# Fitting a minibinder to an arginine repressor

A phenylalanine, set just beyond a glycine-proline-glycine loop, marks this site on the arginine repressor from Pseudonocardiaceae. Around it lie small side chains, exposed backbone and several charged residues. The binder is a 67-residue minibinder with a helix and three strands.

Target sequence: MESRMDQRERTEILEAAGFTVLGEAADVHGTTPEAATRSVANLAVRPQIRVDAEADDSVGRTEQAWRDNAEAVGLLAEDGSCYVCITGPGAFELPWALVRPPSRPGFLSGLLERAGSIDVVSIAASGSPVVGLFEEEDENWIINVELPR

Starting binder sequence: MKWKSNRELNKELQEKGKDVYAFTPKRKVIDEKGDVYLKKTQYVYDFDTKEYEIIFEELKLLKKKDQ

Computed backbone of the complex, before any changes:
């Protein structure tokens, strides 16, 4: 198998993209990064938000859509934090990263540059919702999944 | 194997009963000569086996060192 991402590398990627890394958790209310990814990667789940991925400003528009959606669905805690998993070989074997997204724009382009993908799965500290952000063919998709309590 | 989008590959494999997630990071890499390439690697992760498989890989020259 190819080189696998470890927690040090992930922290470096997240911090370089502008996130504040606050900690980690093996699961959030019993939901692991793998289980959350499984819930939003299912073909039966449809995106609530689709962003045109071919425009020159598509990454910036996608980031703004993610921020607006995060506020609307209650992804972020009072202190602005949430749990994230970024993609890569080995990534689903790492615990959740507890992060605070930067207030200034640019974190999604930073992830694209450093991880090679905008794909990120997030979960609210309360355990729901799970928010998936995925690069698709001509679109970027934002998918919200509510998990049972 | 020819390129298929992550969604098309997910659909094909999931219709065969596999529980999978396809993703394709794209990274710049520099070879021994200093030439810069874009490396596009498509992975499939299997939720049952916990294994990654590389399905497609491509290197595209972006810049020769002496340009």
């Amino acid at each position: 198998m190819e080189s696998r991402m470890d927690q040090r590398e992930r922290t470096e990627i997240l911090e370089a993209a502008g996130f504040t890394v606050l900690g980690e958790a093996a699961d959030v209310h019993g939901t692991t990064p793998e289980a959350a990814t499984r819930s939003v990667a299912n073909l039966a789940v449809r995106p609530q938000i689709r962003v045109d991925a071919e425009a020159d400003d598509s990454v910036g528009r996608t980031e703004q859509a993610w921020r607006d959606n995060a506020e609307a669905v209650g992804l972020l805690a009072e202190d602005g934090s949430c749990y994230v998993c970024i993609t890569g070989p080995g990534a689903f074997e790492l615990p959740w990263a507890l992060v605070r997204p930067p207030s200034r724009p640019g974190f999604l382009s930073g992830l694209l540059e450093r991880a090679g993908s905008i794909d990120v799965v997030s979960i609210a500290a309360s355990g729901s919702p799970v928010v998936g952000l995925f690069e698709e063919e001509d679109e970027n998709w934002i998918i919200n999944v509510e998990l049972p309590r | 194997m020819k390129w298929k989008s992550n969604r098309e590959l997910n659909k094909e494999l999931q219709e065969k009963g596999k529980d999978v997630y396809a993703f394709t990071p794209k990274r710049k890499v520099i070879d021994e000569k200093g030439d810069v390439y874009l490396k596009k690697t498509q992975y499939v992760y299997d939720f049952d086996t916990k294994e990654y498989e590389i399905i497609f890989e491509e290197l595209k020259l972006l810049k020769k060192k002496d340009q």

Nothing here is measured at the bench; the structures and all effects on binding are computed predictions.

## 1. N10->S/K26->H/F47->Y

With N10->S/K26->H/F47->Y, the design roughly matches the start in silico. On the binder's first strand, H26 gives up a salt bridge to target E135 but keeps the backbone hydrogen bond to target G116. In a binder loop, Y47 still rests against target E34 and R38, though no longer T37. The helix edit removes only a glancing contact. The start remains the best design so far.

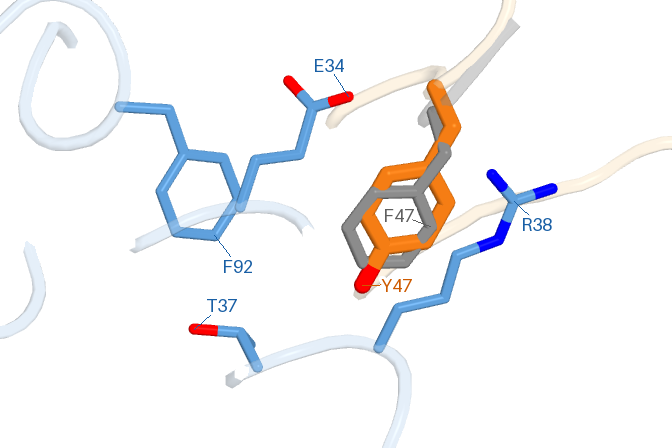
F47->Y beside target E34, T37, R38 and F92, with the old side chain gray, the new one orange and target residues blue. The close-ups each come from a single predicted structure, whose polar contacts are dashed; the text goes by what most predictions agree on, which may be fewer bonds.

## 2. T24->L/K26->H

T24->L/K26->H underperforms the start in silico and is dropped. Binder H26 again loses the salt bridge, while L24, like the threonine before it, only grazes target G116. Since histidine is tolerated in design 1, suspicion falls on the leucine, although its contacts do not explain the decline.

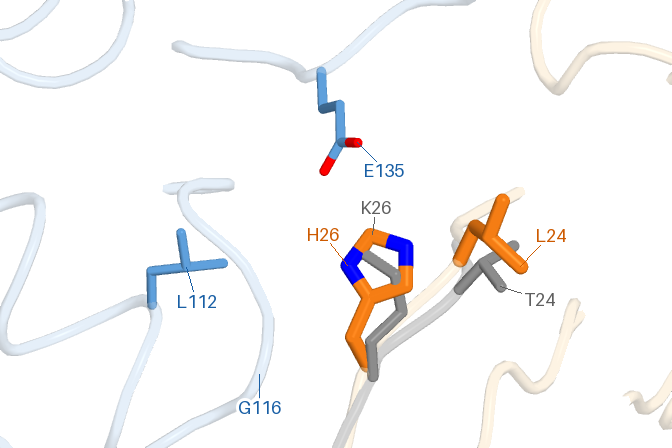
T24->L/K26->H with target L112, G116 and E135.

## 3. D19->E/K26->L/F47->Y

D19->E/K26->L/F47->Y comes out about level with the start in silico, so nothing carries forward. The longer acid at binder loop position 19 preserves the salt bridge to target R38. Binder L26 cannot pair with target E135, yet it keeps the bond to target G116, which uses only main-chain atoms. That may be why this position accepts such different side chains.

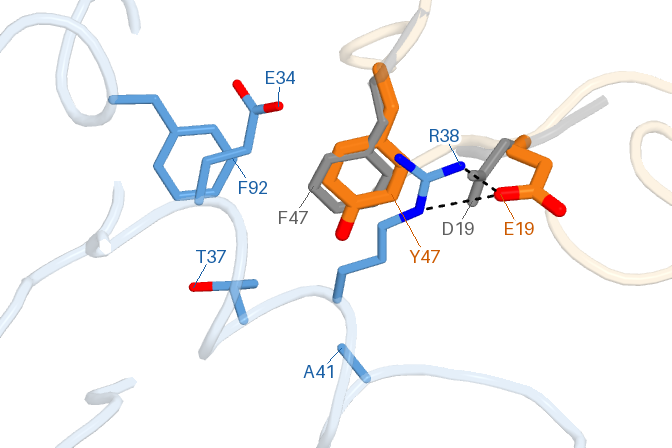
D19->E/F47->Y near target E34, T37, R38, A41 and F92.

## 4. P25->L/Y52->E

P25->L/Y52->E outperforms the start in silico by a wide margin and becomes the best design so far. On the binder's third strand, Y52 lies against target R4, P89 and G90. Glutamate keeps the P89 contact and a hydrogen bond to the G90 backbone, and meets R4 with a salt bridge.

On the first strand, binder P25 only skims the target, whereas L25 packs against target P89. Replacing proline also restores a backbone NH, which generally suits a strand. Elsewhere, binder Y21, R27 and Y43 gain hydrogen bonds. Either edit, or both, could account for the gain.

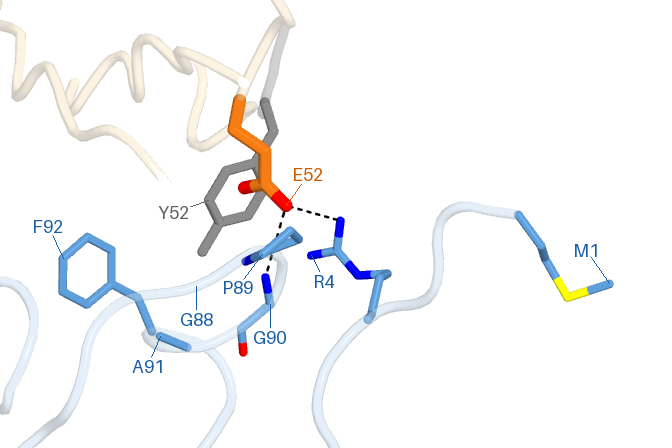
Y52->E among target R4, P89, G90, A91 and their neighbors.

## 5. E8->K/Y37->W/E52->Y

Against design 4, E8->K/Y37->W/E52->Y underperforms in silico and is set aside. The restored tyrosine packs broadly from target R4 to F92 but forfeits the R4 salt bridge. K8 removes a like-charge pairing between the binder helix and target E137, and binder W37 makes no lasting contact. The lost bridge is a plausible cause, though it is not tested alone.

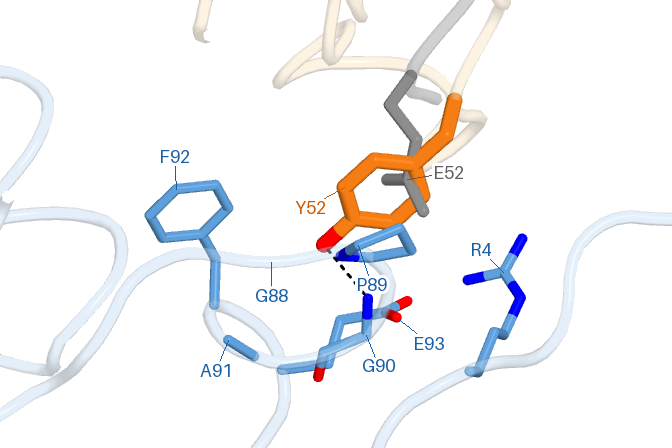
E52->Y with target R4 and the stretch from G88 to E93.

## 6. K11->R/Y21->F

K11->R/Y21->F makes little difference in silico, and design 4 stays. Either basic residue at binder helix position 11 leans on target L43. On the first strand, F21 loses the hydroxyl that bonds to target T87 and D119, but its ring still sits among target T37, A41, F92 and F134. The ring therefore seems to matter more than the hydroxyl.

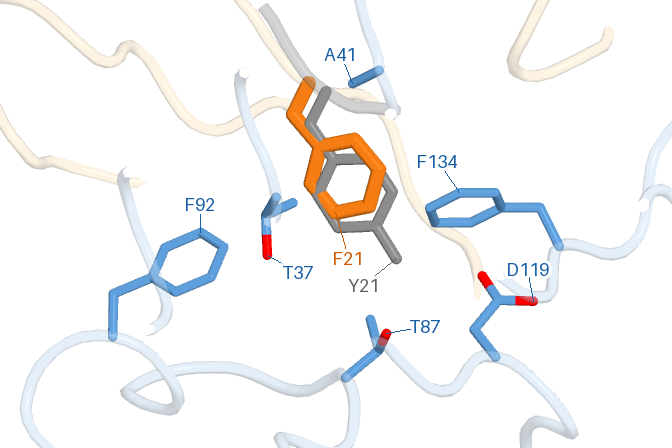
Y21->F amid target T37, A41, T87, F92, D119 and F134.

## 7. S5->Y/F47->D

The design carrying S5->Y/F47->D heavily underperforms design 4 in silico. Binder loop position 5 touches target E137 before and after. Binder D47 gains a salt bridge to target R38 but surrenders the ring's packing across E34, T37 and R38 on the target helix. Charged residues have nonpolar stems, and covering them may be worth more here than an added ion pair.

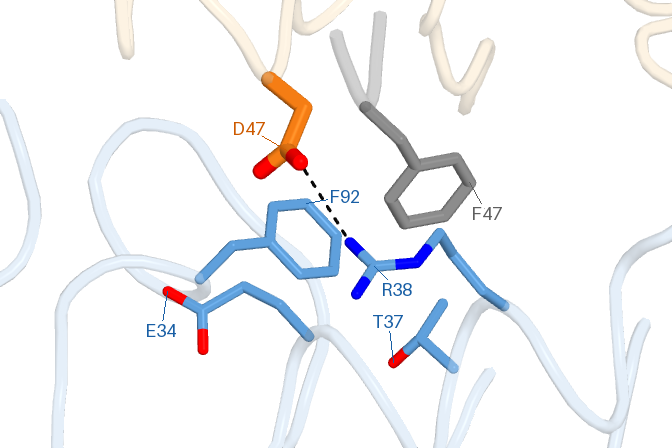
F47->D facing target E34, T37, R38 and F92.

## 8. R27->I/Y45->V

R27->I/Y45->V underperforms the best design so far in silico. Binder R27 donates hydrogen bonds to the backbone of target R114 and A115, which an isoleucine side chain cannot do. On the second strand, V45 still reaches target F92 but loses tyrosine's packing and hydrogen bond with target E34. Both losses could contribute, and neither edit is kept.

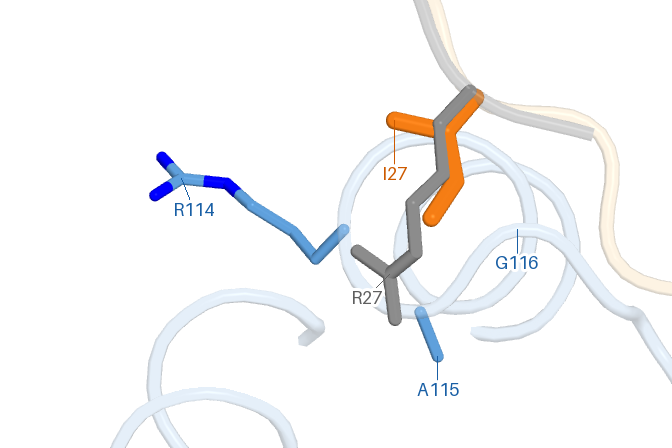
R27->I next to target R114, A115 and G116.

## 9. R7->E/F47->A

In silico, R7->E/F47->A underperforms design 4 by a large margin. Reversing the charge at binder helix position 7 removes salt bridges to target D138 and E139 and puts an acid beside target E136. Binder A47 scarcely reaches the target helix, and binder Y21 loses its packing on target A41 and F92. Repulsion and lost packing are both reasonable explanations.

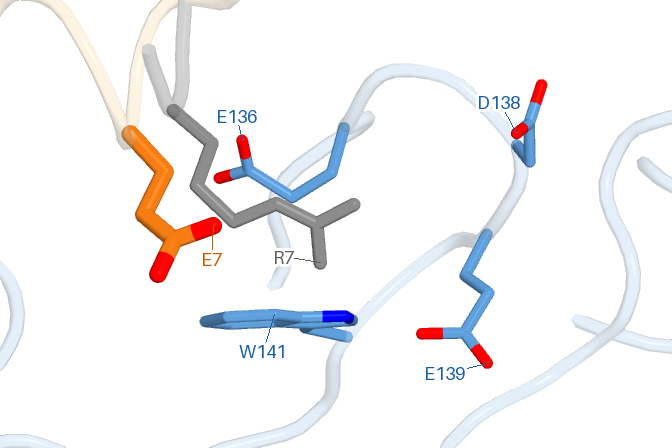
R7->E with target E136, D138, E139 and W141.

## 10. D19->Q/Y21->V/F47->E

D19->Q/Y21->V/F47->E underperforms in silico, leaving design 4 in place. Binder V21 retains target T37 and F92 but loses A41, F134 and the tyrosine's hydrogen bonds. Binder E47 pairs with target R38 while sitting close to the like charge of target E34, and Q19 trades its R38 salt bridge for a hydrogen bond. Removing two aromatic rings may be the main cost.

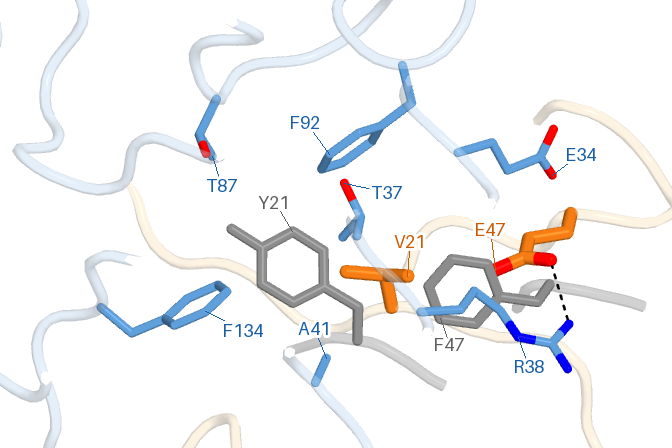
Y21->V/F47->E against target E34, T37, R38, A41, T87, F92 and F134.

## 11. F23->M/F47->Y

F23->M/F47->Y is about even with design 4 in silico and is not adopted. On the binder's first strand, M23 holds target G88 but lets go of T87. Binder Y47 again covers target E34 and R38. Every design with this tyrosine has held level, suggesting that either aromatic ring serves.

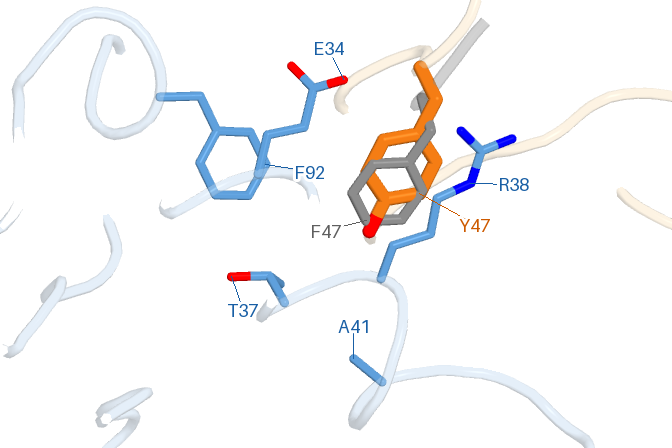
F47->Y alongside target E34, T37, R38, A41 and F92.

## 12. Y43->R/I54->R

With Y43->R/I54->R, the binder underperforms design 4 in silico. On its second strand, R43 forms a salt bridge to target E2 but loses tyrosine's packing on target E2 and P89. On the third, R54 loses isoleucine's contact with E2. A matching charge apparently fails to repay the lost packing.

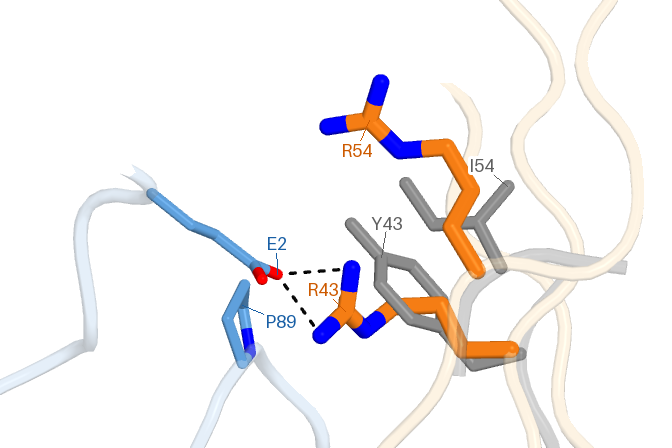
Y43->R/I54->R near target E2 and P89.

## 13. F23->R/E52->S/I54->N

F23->R/E52->S/I54->N underperforms design 4 in silico and is discarded. Binder R23 leaves target T87 and G88 to form salt bridges with target D119 and E136. Binder S52 loses both the bridge to target R4 and the bond to G90, while N54 shifts from target E2 to M1. The loss at position 52 echoes design 5, but the edits cannot be separated.

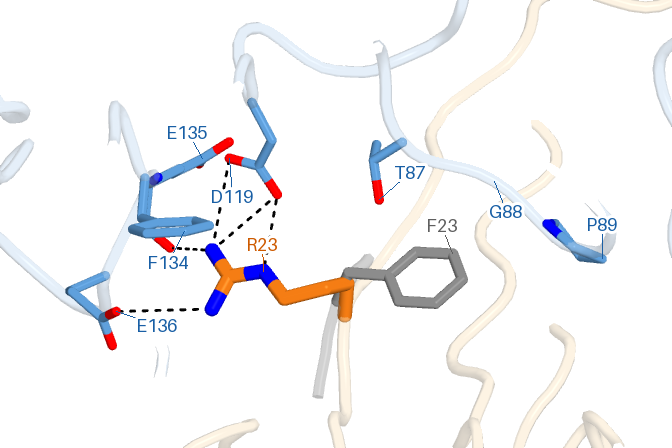
F23->R with target T87, G88, P89, D119, F134, E135 and E136.

## 14. T24->A/K26->H

T24->A/K26->H roughly ties design 4 in silico and is not retained. Binder A24 stays at the fringe of the interface. H26 keeps the backbone bond to target G116, packs against target L112 and E135, and replaces the E135 salt bridge with a hydrogen bond. This supports the inference that leucine is the liability in design 2.

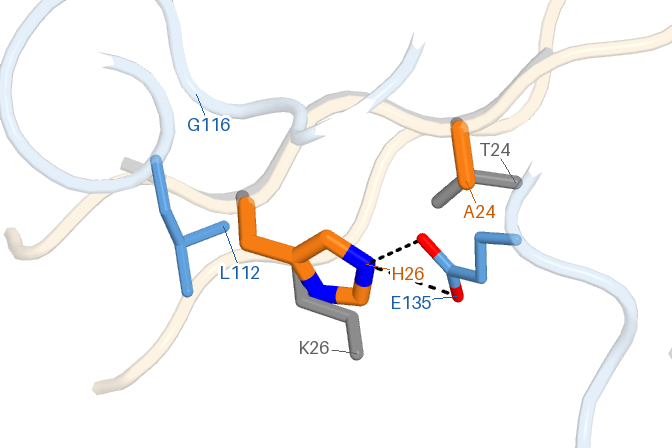
T24->A/K26->H beside target L112, G116 and E135.

## 15. Q14->N/D19->T/R27->H

Q14->N/D19->T/R27->H outperforms design 4 in silico, and all three edits enter the best design so far. Binder H27 keeps a hydrogen bond to the target A115 backbone, unlike the earlier isoleucine, and lies against both A115 and G116. On the binder helix, N14 still touches target L43 but loses glutamine's bonds to the target backbone, and T19 gives up the salt bridge to target R38. A snug histidine may help, but with these losses the contacts do not clearly explain the gain.

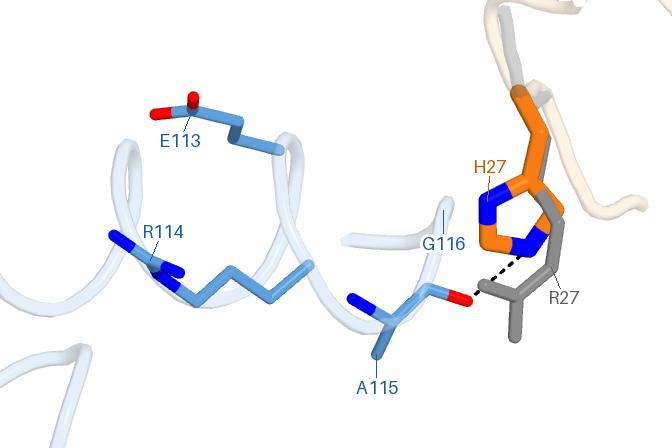
R27->H with target E113, R114, A115 and G116.

## 16. T24->Y/F47->L/E52->I

Compared with design 15, T24->Y/F47->L/E52->I underperforms in silico. Binder Y24 gains contacts with target E135 and E137. However, L47 covers target T37 and R38 without reaching E34, and binder Y45 loses E34 too. Binder I52 keeps target P89 but cannot bond to R4 or G90. These losses probably outweigh the new contacts.

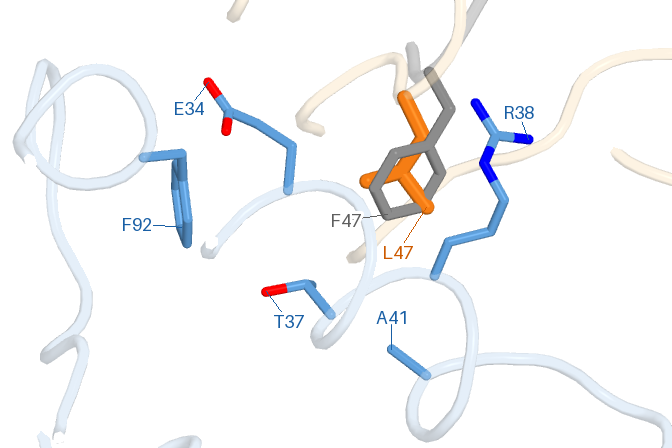
F47->L facing target E34, T37, R38, A41 and F92.

## What this target wants from a binder

The best design overall is design 15, which carries Q14->N/D19->T/P25->L/R27->H/Y52->E. It far outperforms the start in silico, and its interface is predicted with confidence.

Final binder sequence: MKWKSNRELNKELNEKGKTVYAFTLKHKVIDEKGDVYLKKTQYVYDFDTKEEEIIFEELKLLKKKDQ

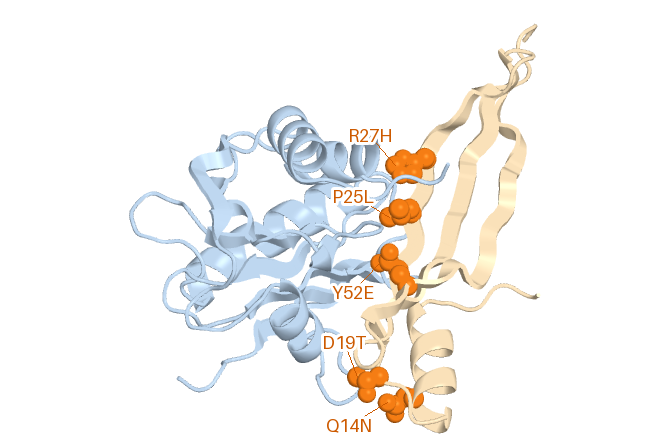
The whole final complex, with the target pale blue, the binder pale orange and side chains that differ from the start as orange spheres.

The predictions favor an aromatic center: tyrosine or phenylalanine at binder position 21 against target F92 and F134, either ring at 47 across target E34 and R38, and tyrosines at 43 and 45 on target P89 and E34. Around it, they favor glutamate at binder position 52 for target R4 and G90, accompanied by leucine at 25, and a hydrogen-bond donor such as histidine at 27 for the target A115 backbone. Binder position 26 bonds through its backbone and tolerates varied side chains, while the salt bridge from position 19 appears dispensable.

The predictions disfavor replacing the central rings with small, aliphatic or charged residues, even when a salt bridge results. They also argue against an acid at binder position 7, beside the target's acidic loop. Because every design combines edits, these preferences are inferences, firmest where a pattern recurs, as at binder positions 47 and 52.